The target was an HTH psq-type domain-containing protein from Silvanigrellaceae.

Target sequence: MVKKKSVKSQYSLEFKNQVLEVLENSPKSMAQIAREFEVSYPTLNSWKRSIGEKENSNIKKNSDELKKLKREYELLKKENEILKKAASFFAKQLD

Starting minibinder sequence: SEAERRARLRRPGRGLMDRLIGSARSQRDLGFLELAMESLEIAAFVLSLPVFTPADVRYYSRVIREDVRAVRAA

Here is the predicted structure of the unmutated complex.
């Protein structure tokens, strides 16, 4: 069975972010904001709930990127130590 | 003889130089600027050894100078 596109797919990302920014920075209730932007309350609530999920995903992505960078640095640092020893050994061949 | 020893070491010396410069460029491109400078300093030390032809010294000296400039600009 092909799942129908939801009404949510008809809103641009820019519009969604604009509405969510107002929601976070305004003293207005979710009901008031839903009416002002002509978005259903269930749609607005779904958007609010997904903020937390995206934020957690970004935190994990950043943590994984930091781990990868740290590992890469340590490997390259060890390679430099090996090359330093190779240079020292090479110099000793001229004694 | 010493001349023969220096001649035998010339090809390995160029290989070491090429590896050091390659490491410095990779490290620079990844943003590890202190490692890149360390690799170039080691390259300068190796180049100072009495195994390289005058042409080698001119070439590698130019490469090291250019790459140091690139690291400092990054």
């Amino acid at each position: 069975m092909v799942k129908k596109k939801s009404v949510k797919s008809q809103y641009s990302l820019e519009f969604k972010n604009q509405v969510l920014e107002v929601l976070e920075n305004s003293p207005k209730s979710m009901a008031q904001i839903a009416r002002e932007f002509e978005v259903s309350y269930p749609t607005l609530n779904s958007w609010k709930r997904s903020i937390g999920e995206k934020e957690n995903s970004n935190i994990k992505k950043n943590s994984d990127e930091l781990k990868k960078l740290k590992r890469e640095y340590e490997l390259l640092k060890k390679e430099n130590e090996i090359l330093k020893k190779a240079a020292s050994f090479f110099a000793k061949q001229l004694d | 003889s010493e001349a023969e020893r220096r001649a035998r070491l010339r090809r390995p010396g160029r290989g070491l130089m090429d590896r050091l410069i390659g490491s410095a460029r990779s490290q620079r491109d990844l943003g590890f600027l202190e490692l890149a400078m360390e690799s170039l300093e080691i390259a300068a030390f190796v180049l100072s050894l009495p195994v390289f032809t005058p042409a080698d010294v001119r070439y590698y000296s130019r490469v090291i100078r250019e790459d140091v400039r690139a690291v400092r600009a990054a």

Every structure and every effect on binding described here was predicted by computation rather than measured.

The first variant combined F32R and L35A and was expected to reduce affinity greatly. In the starting design, Phe32, in the loop between the binder's first two helices, lay against target Leu69, Glu72, Tyr73 and Leu76, while Leu35 of the second helix met Tyr73, Leu76 and Lys77. The variant could not be placed reliably, perhaps because a charge and a shortened side chain together stripped this patch of its nonpolar cover.

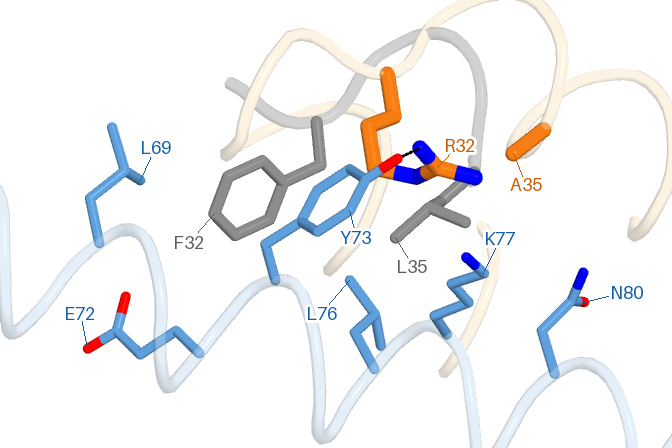
F32R and L35A beside target Leu69, Tyr73 and Leu76, with old side chains in gray, new ones in orange and target residues in blue. Only one of the repeated predictions is pictured each time, with dashes for its possible hydrogen bonds; the text goes by what most predictions agree on, which may be fewer bonds.

L35R with V46F was far inferior by the score. Arginine put a positive charge where leucine had touched target Lys77, and phenylalanine added bulk where Val46, further along the second helix, had fitted against Ala87 and Phe90. No dependable complex emerged, and either mutation could have been responsible.

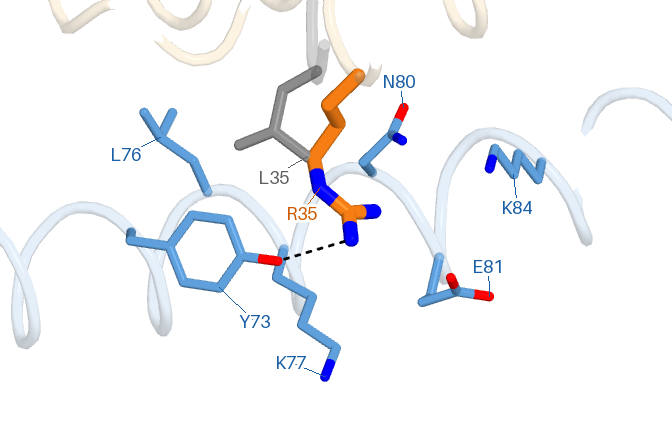
L35R with target Tyr73, Leu76, Lys77 and Asn80.

L9M and G13M, both in the first helix, left predicted affinity essentially unchanged. Met9 kept leucine's contacts with target Phe90, Gln93 and Leu94, and Met13 rested on Phe90, which glycine had only grazed. Binder Leu49 and Val51 lost hold of that ring, however, so packing seemed to have been redistributed rather than increased. The starting sequence remained the working design.

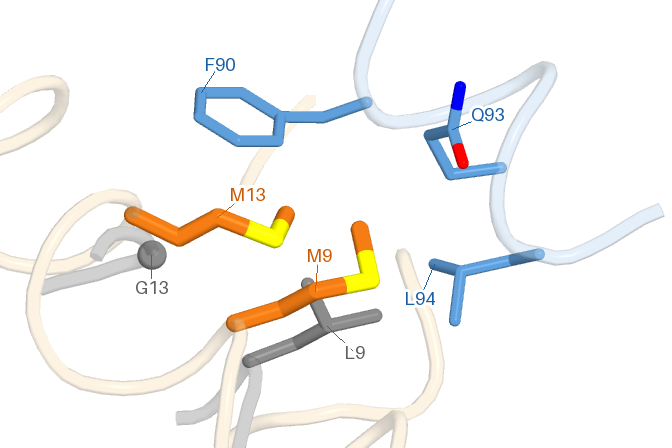
L9M and G13M with target Phe90, Gln93 and Leu94.

Pairing L35I with P50G was expected to reduce affinity sharply, and the binding mode became uncertain. Isoleucine is as nonpolar as leucine but branches closer to the backbone, which may have spoiled the fit against target Tyr73 and Leu76. Glycine, meanwhile, removed the proline ring that had touched target Leu94 and probably stiffened the loop after the second helix.

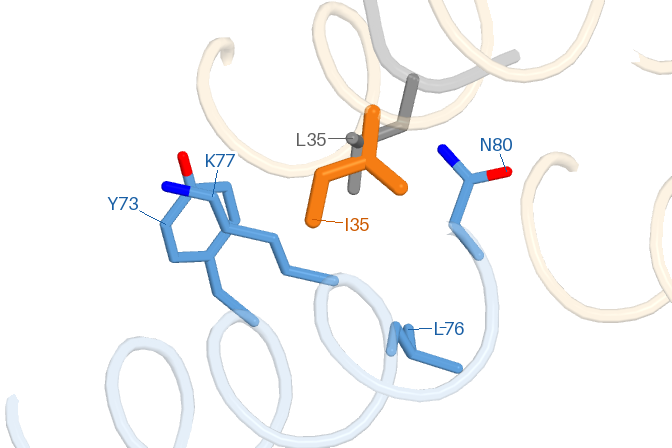
L35I with target Tyr73, Leu76, Lys77 and Asn80.

By the score, Q27N with L49N was much inferior. Gln27, in the first helix, had hydrogen-bonded to target Asn80, and Leu49, in the loop after the second, had nestled against Phe90, Ala91 and Leu94. No trustworthy arrangement was found, but a small polar amide would plausibly be a poor substitute for leucine on so hydrophobic a surface.

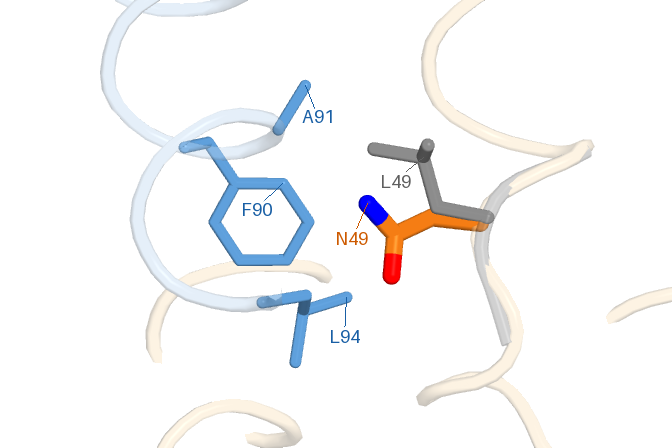
L49N with target Phe90, Ala91 and Leu94.

A large reduction in affinity was also expected from R19E with S39K, which gave no well-defined complex. Arg19 of the first helix had lain along target Leu83, and Ser39 of the second had hydrogen-bonded to Asn80. Glutamate may have been repelled by nearby target Glu79, while lysine brought a long, charged chain into the middle of the interface.

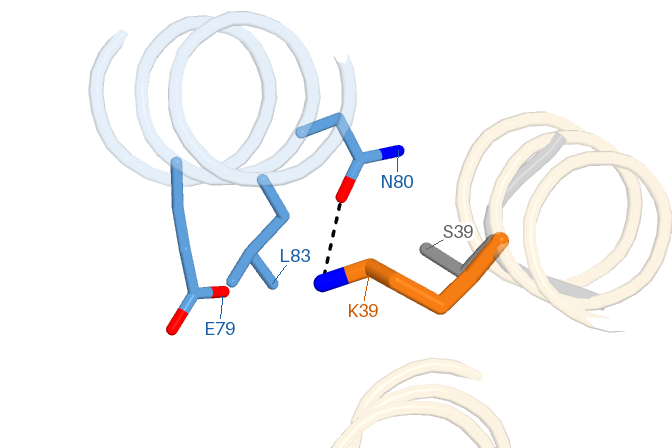
S39K with target Glu79, Asn80 and Leu83.

F32I together with A44Q was expected to enhance affinity, and this variant became the working design. The contacts did not explain the gain. Ile32 kept only target Tyr73 from the patch that phenylalanine had covered, and position 44, in the second helix, made no lasting contact before or after. Glutamine might have helped the binder's own fold, but its effect was not isolated.

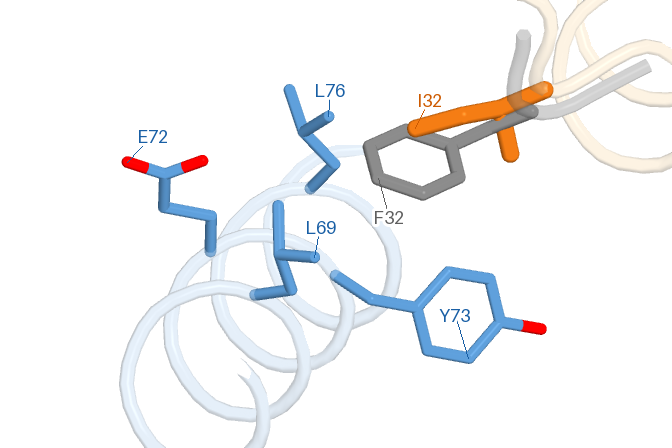
F32I with target Leu69, Glu72, Tyr73 and Leu76.

Against this new working design, L16F with E34N was far inferior by the score and could not be positioned with confidence. Leu16 of the first helix had sat against target Ala86, Ala87 and Phe90, whereas Glu34 of the second had only brushed Tyr73. Alanines let a partner helix approach closely, so an aromatic ring at position 16 may have been too large.

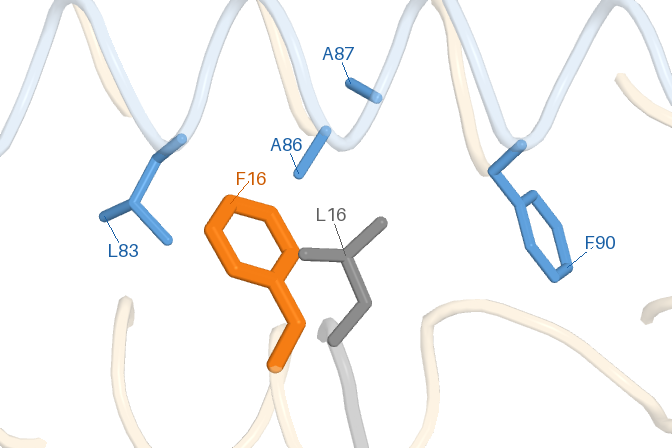
L16F, with the variant laid onto the earlier design's pose, near target Ala86, Ala87 and Phe90.

R5F with E38Q was expected to reduce affinity severely. Arg5, early in the first helix, had lightly touched target Gln93, Leu94 and Asp95, while Glu38 of the second had formed a hydrogen bond with Asn80 and a salt bridge with Lys84. Each mutation removed a charge that complemented its surroundings, although without a reliable complex the cause remained open.

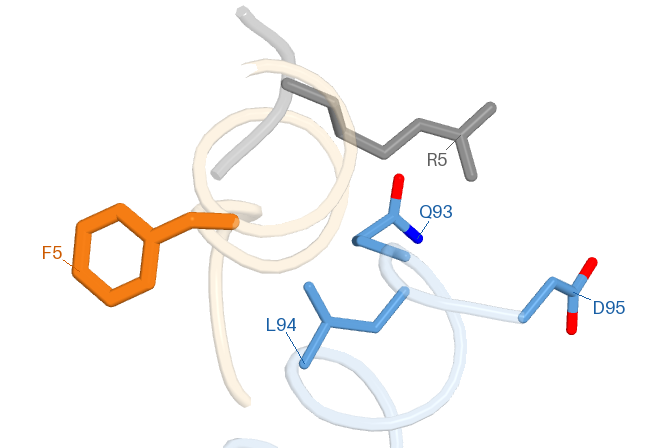
R5F, with the variant laid onto the earlier design's pose, near target Gln93, Leu94 and Asp95.

The variant carrying P12Y and L49F was inferior by the score. Tyr12, in the first helix, leaned on target Phe90, which proline had scarcely reached, and Phe49 retained leucine's contacts with Phe90, Ala91 and Leu94. Yet binder Leu9 lost Gln93 and Leu94, and Leu16 lost Phe90, suggesting that the added rings crowded out existing packing.

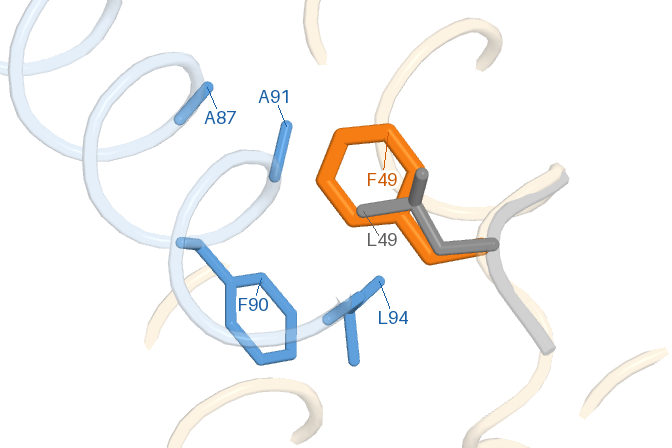
L49F with target Ala87, Phe90, Ala91 and Leu94.

L16I and S23T, both in the first helix, were together expected to reduce affinity. Ile16 held target Phe90 but gave up Ala86 and Ala87, while Thr23 pressed on Glu79 and Leu83 more fully than serine had. Binder Arg19 gained a salt bridge to Glu79, but Gln27 exchanged its bond to Asn80 for one to the Leu76 backbone, and Leu35 left Tyr73 and Leu76. The lost hydrophobic packing apparently outweighed the gains.

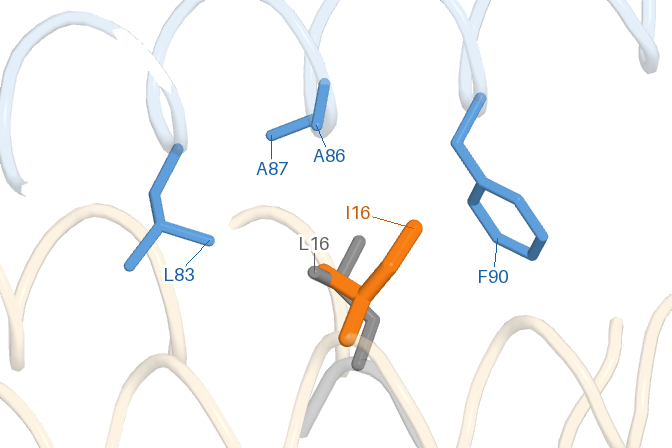
L16I with target Leu83, Ala86, Ala87 and Phe90.

S26R, combined with the reversion I32F, was superior by the score and became the working design, still carrying Gln44. Ser26 of the first helix had made no stable contact, whereas arginine reached target Glu79 to form a salt bridge, and binder Ser23 gained a hydrogen bond to the same glutamate. Phe32 extended the loop's coverage from Tyr73 to Leu69 and Leu76. Both charge pairing and packing could have contributed.

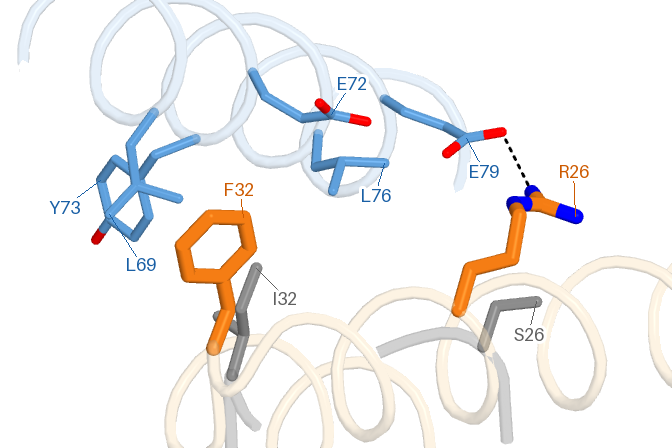
I32F and S26R with target Leu69, Tyr73, Leu76 and Glu79.

Q27A with S39F was expected to enhance affinity, and both mutations were carried forward. Gln27 and Ser39 each gave up a hydrogen bond to target Asn80, as did the backbone of binder Leu35. In exchange, Phe39 spread across Leu76, Glu79, Asn80 and Leu83, possibly using room left by the small Ala27. Binder Arg26 switched its salt bridge to Glu72 and lay along Leu76, while Arg19 took over Glu79 and Ser23 let go of it. Nonpolar packing thus seemed able to replace the central hydrogen bonds.

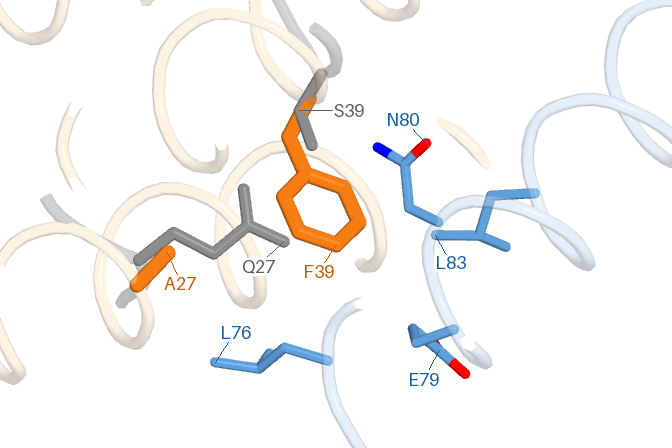
S39F and Q27A with target Leu76, Glu79, Asn80 and Leu83.

P12I with L20A was about level with the working design by the score and was not kept. In the first helix, Ile12 made fuller contact with target Phe90 than proline had, while Ala20 largely withdrew from Leu83. Binder Ile42 picked up Leu83, which may have compensated for the shorter side chain.

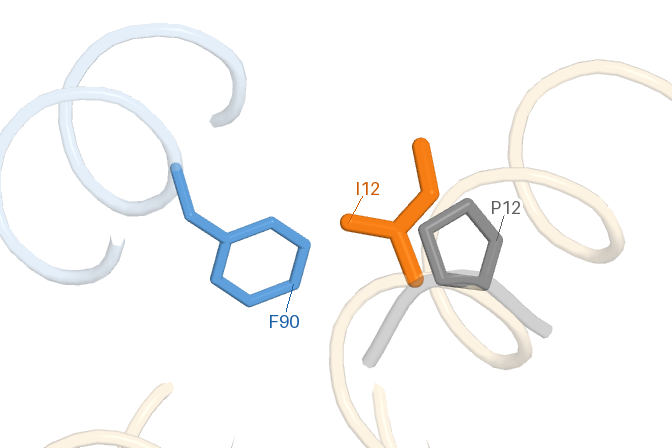
P12I with target Phe90.

No appreciable change in affinity was expected from L9F with V51Y. Phe9 kept target Phe90 and Gln93 and traded Leu94 for Phe89. Tyr51, in the loop after the second helix, preserved valine's contacts with Phe90 and Leu94 and added a hydrogen bond to the Phe90 backbone. Binder Leu49 lost Leu94, however, and these edge positions appeared to accept rings without net benefit.

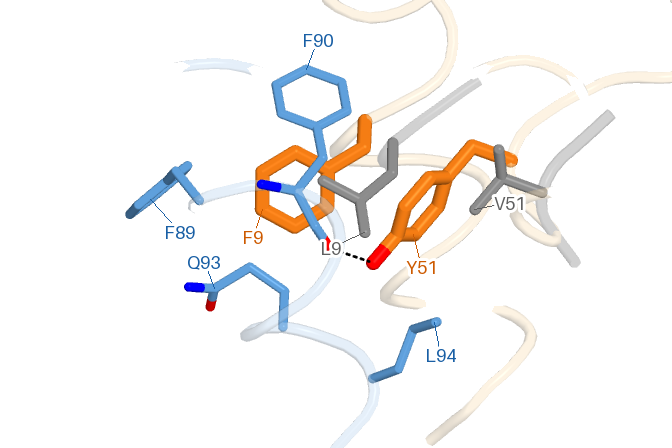
L9F and V51Y with target Phe89, Phe90, Gln93 and Leu94.

F32M with E38D likewise made little difference by the score. Methionine covered target Leu69, Glu72 and Tyr73 but missed Leu76, suggesting that a flexible nonpolar chain could stand in for the ring. Glu38 by then only skimmed Lys77, Asn80 and Lys84, so shortening it to aspartate, which grazed Asn80 and kept the charge, probably sacrificed little.

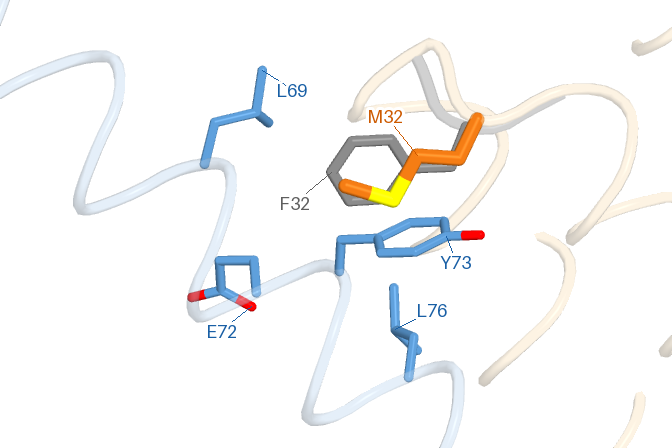
F32M with target Leu69, Glu72, Tyr73 and Leu76.

R26V with F39N was expected to leave affinity about the same, and the working design stood. Val26 kept target Leu76 without the salt bridge to Glu72, and Asn39 replaced the ring's broad packing with a hydrogen bond to Asn80. Binder Arg19 lost its pairing with Glu79, but Ser23 bonded to that residue and Glu38 paired with Lys84. A polar network evidently offered a comparable alternative to the aromatic arrangement.

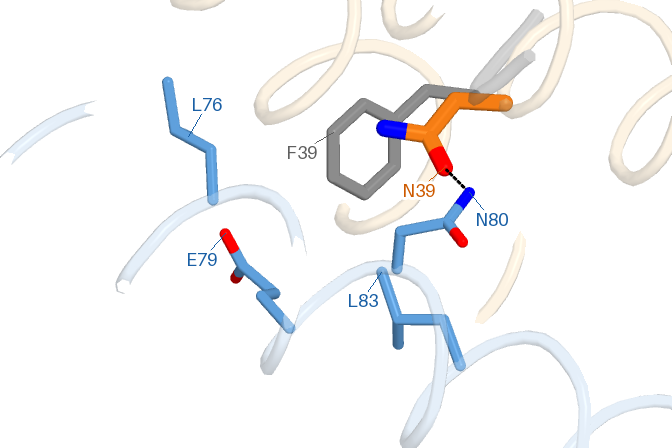
F39N with target Leu76, Glu79, Asn80 and Leu83.

The combination of L20R and A27T was far inferior by the score, with no credible placement of the binder. Leu20 had rested on target Leu83, and Ala27 had just reached Leu76. Because alanine had been tolerated at position 20, arginine's charge or bulk was a likelier problem than the absence of leucine, though the branched Thr27 might also have crowded the interface.

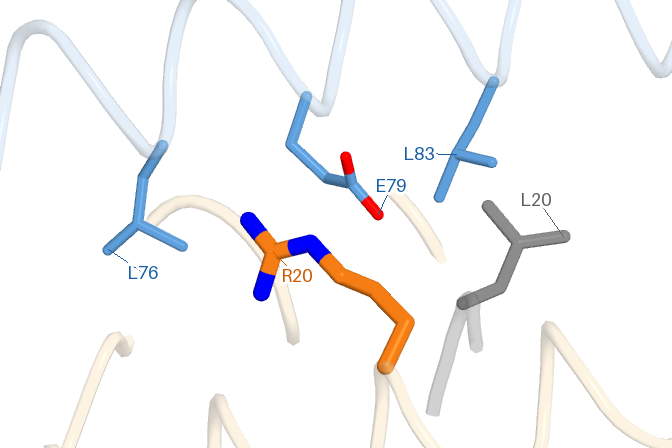
L20R, with the variant laid onto the earlier design's pose, near target Leu76, Glu79 and Leu83.

I42K with F45Y was expected to reduce affinity greatly, and the binder adopted a different pose. In the second helix, Ile42 had lain against target Lys84, and Phe45 against Ala87 and Ala91. Lys42 instead met Tyr73 and Tyr45 met Asn80, both well along the target helix. Repulsion from Lys84, or a hydroxyl ill-suited to the alanine surface, may have driven the shift.

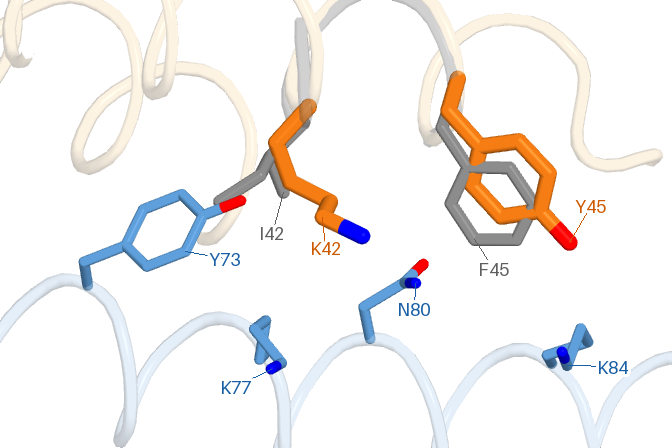
I42K and F45Y, with the old binder laid onto the new pose, near target Tyr73, Lys77, Asn80 and Lys84.

The best design overall was therefore the one produced by Q27A and S39F, which also carried S26R and A44Q. It was far superior to the starting design by the score, and its interface was predicted with confidence.

Final sequence: SEAERRARLRRPGRGLMDRLIGSARRARDLGFLELAMEFLEIAQFVLSLPVFTPADVRYYSRVIREDVRAVRAA

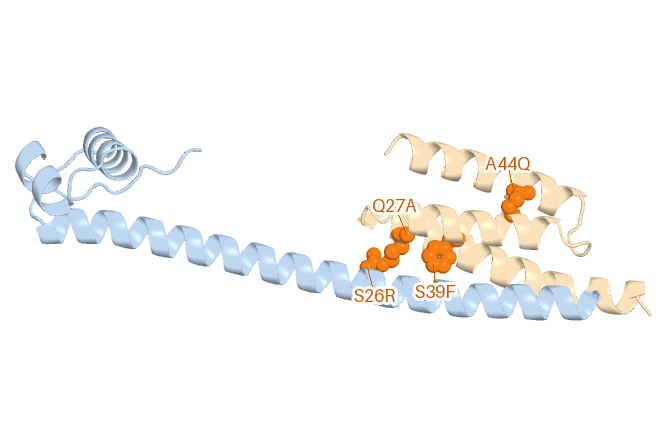
The whole final complex, with the target in pale blue, the binder in pale orange and side chains that differ from the start as orange spheres.

Taken together, the predictions favored nonpolar coverage of the target's helical face from Leu69 to Leu94, although paired mutations left individual contributions uncertain. At one end, target Leu69, Tyr73 and Leu76 were best served by binder Leu35 beside a hydrophobic residue at position 32, whether phenylalanine, methionine or isoleucine. At the other, the surface from Ala86 to Leu94, centered on Phe90, suited Leu16, Phe45, Val46 and Leu49, with more latitude at positions 9 and 51. Between them, target Asn80 and Leu83 were matched by Phe39 with a small Ala27, or about equally by a hydrogen-bonding Asn39 accompanied by Val26. Binder Arg19 and Arg26 complemented target Glu79 and Glu72, though these salt bridges appeared replaceable, and Ile42 with an acidic residue at position 38 suited Lys84.

The predictions disfavored variants that replaced Leu16 or Leu35, even with isoleucine, put positive charge at positions 20, 32, 39 or 42, reversed the charge at 19, or made position 49 polar. Extra bulk around target Phe90 was at best neutral, so the predictions favored a close fit there over larger side chains.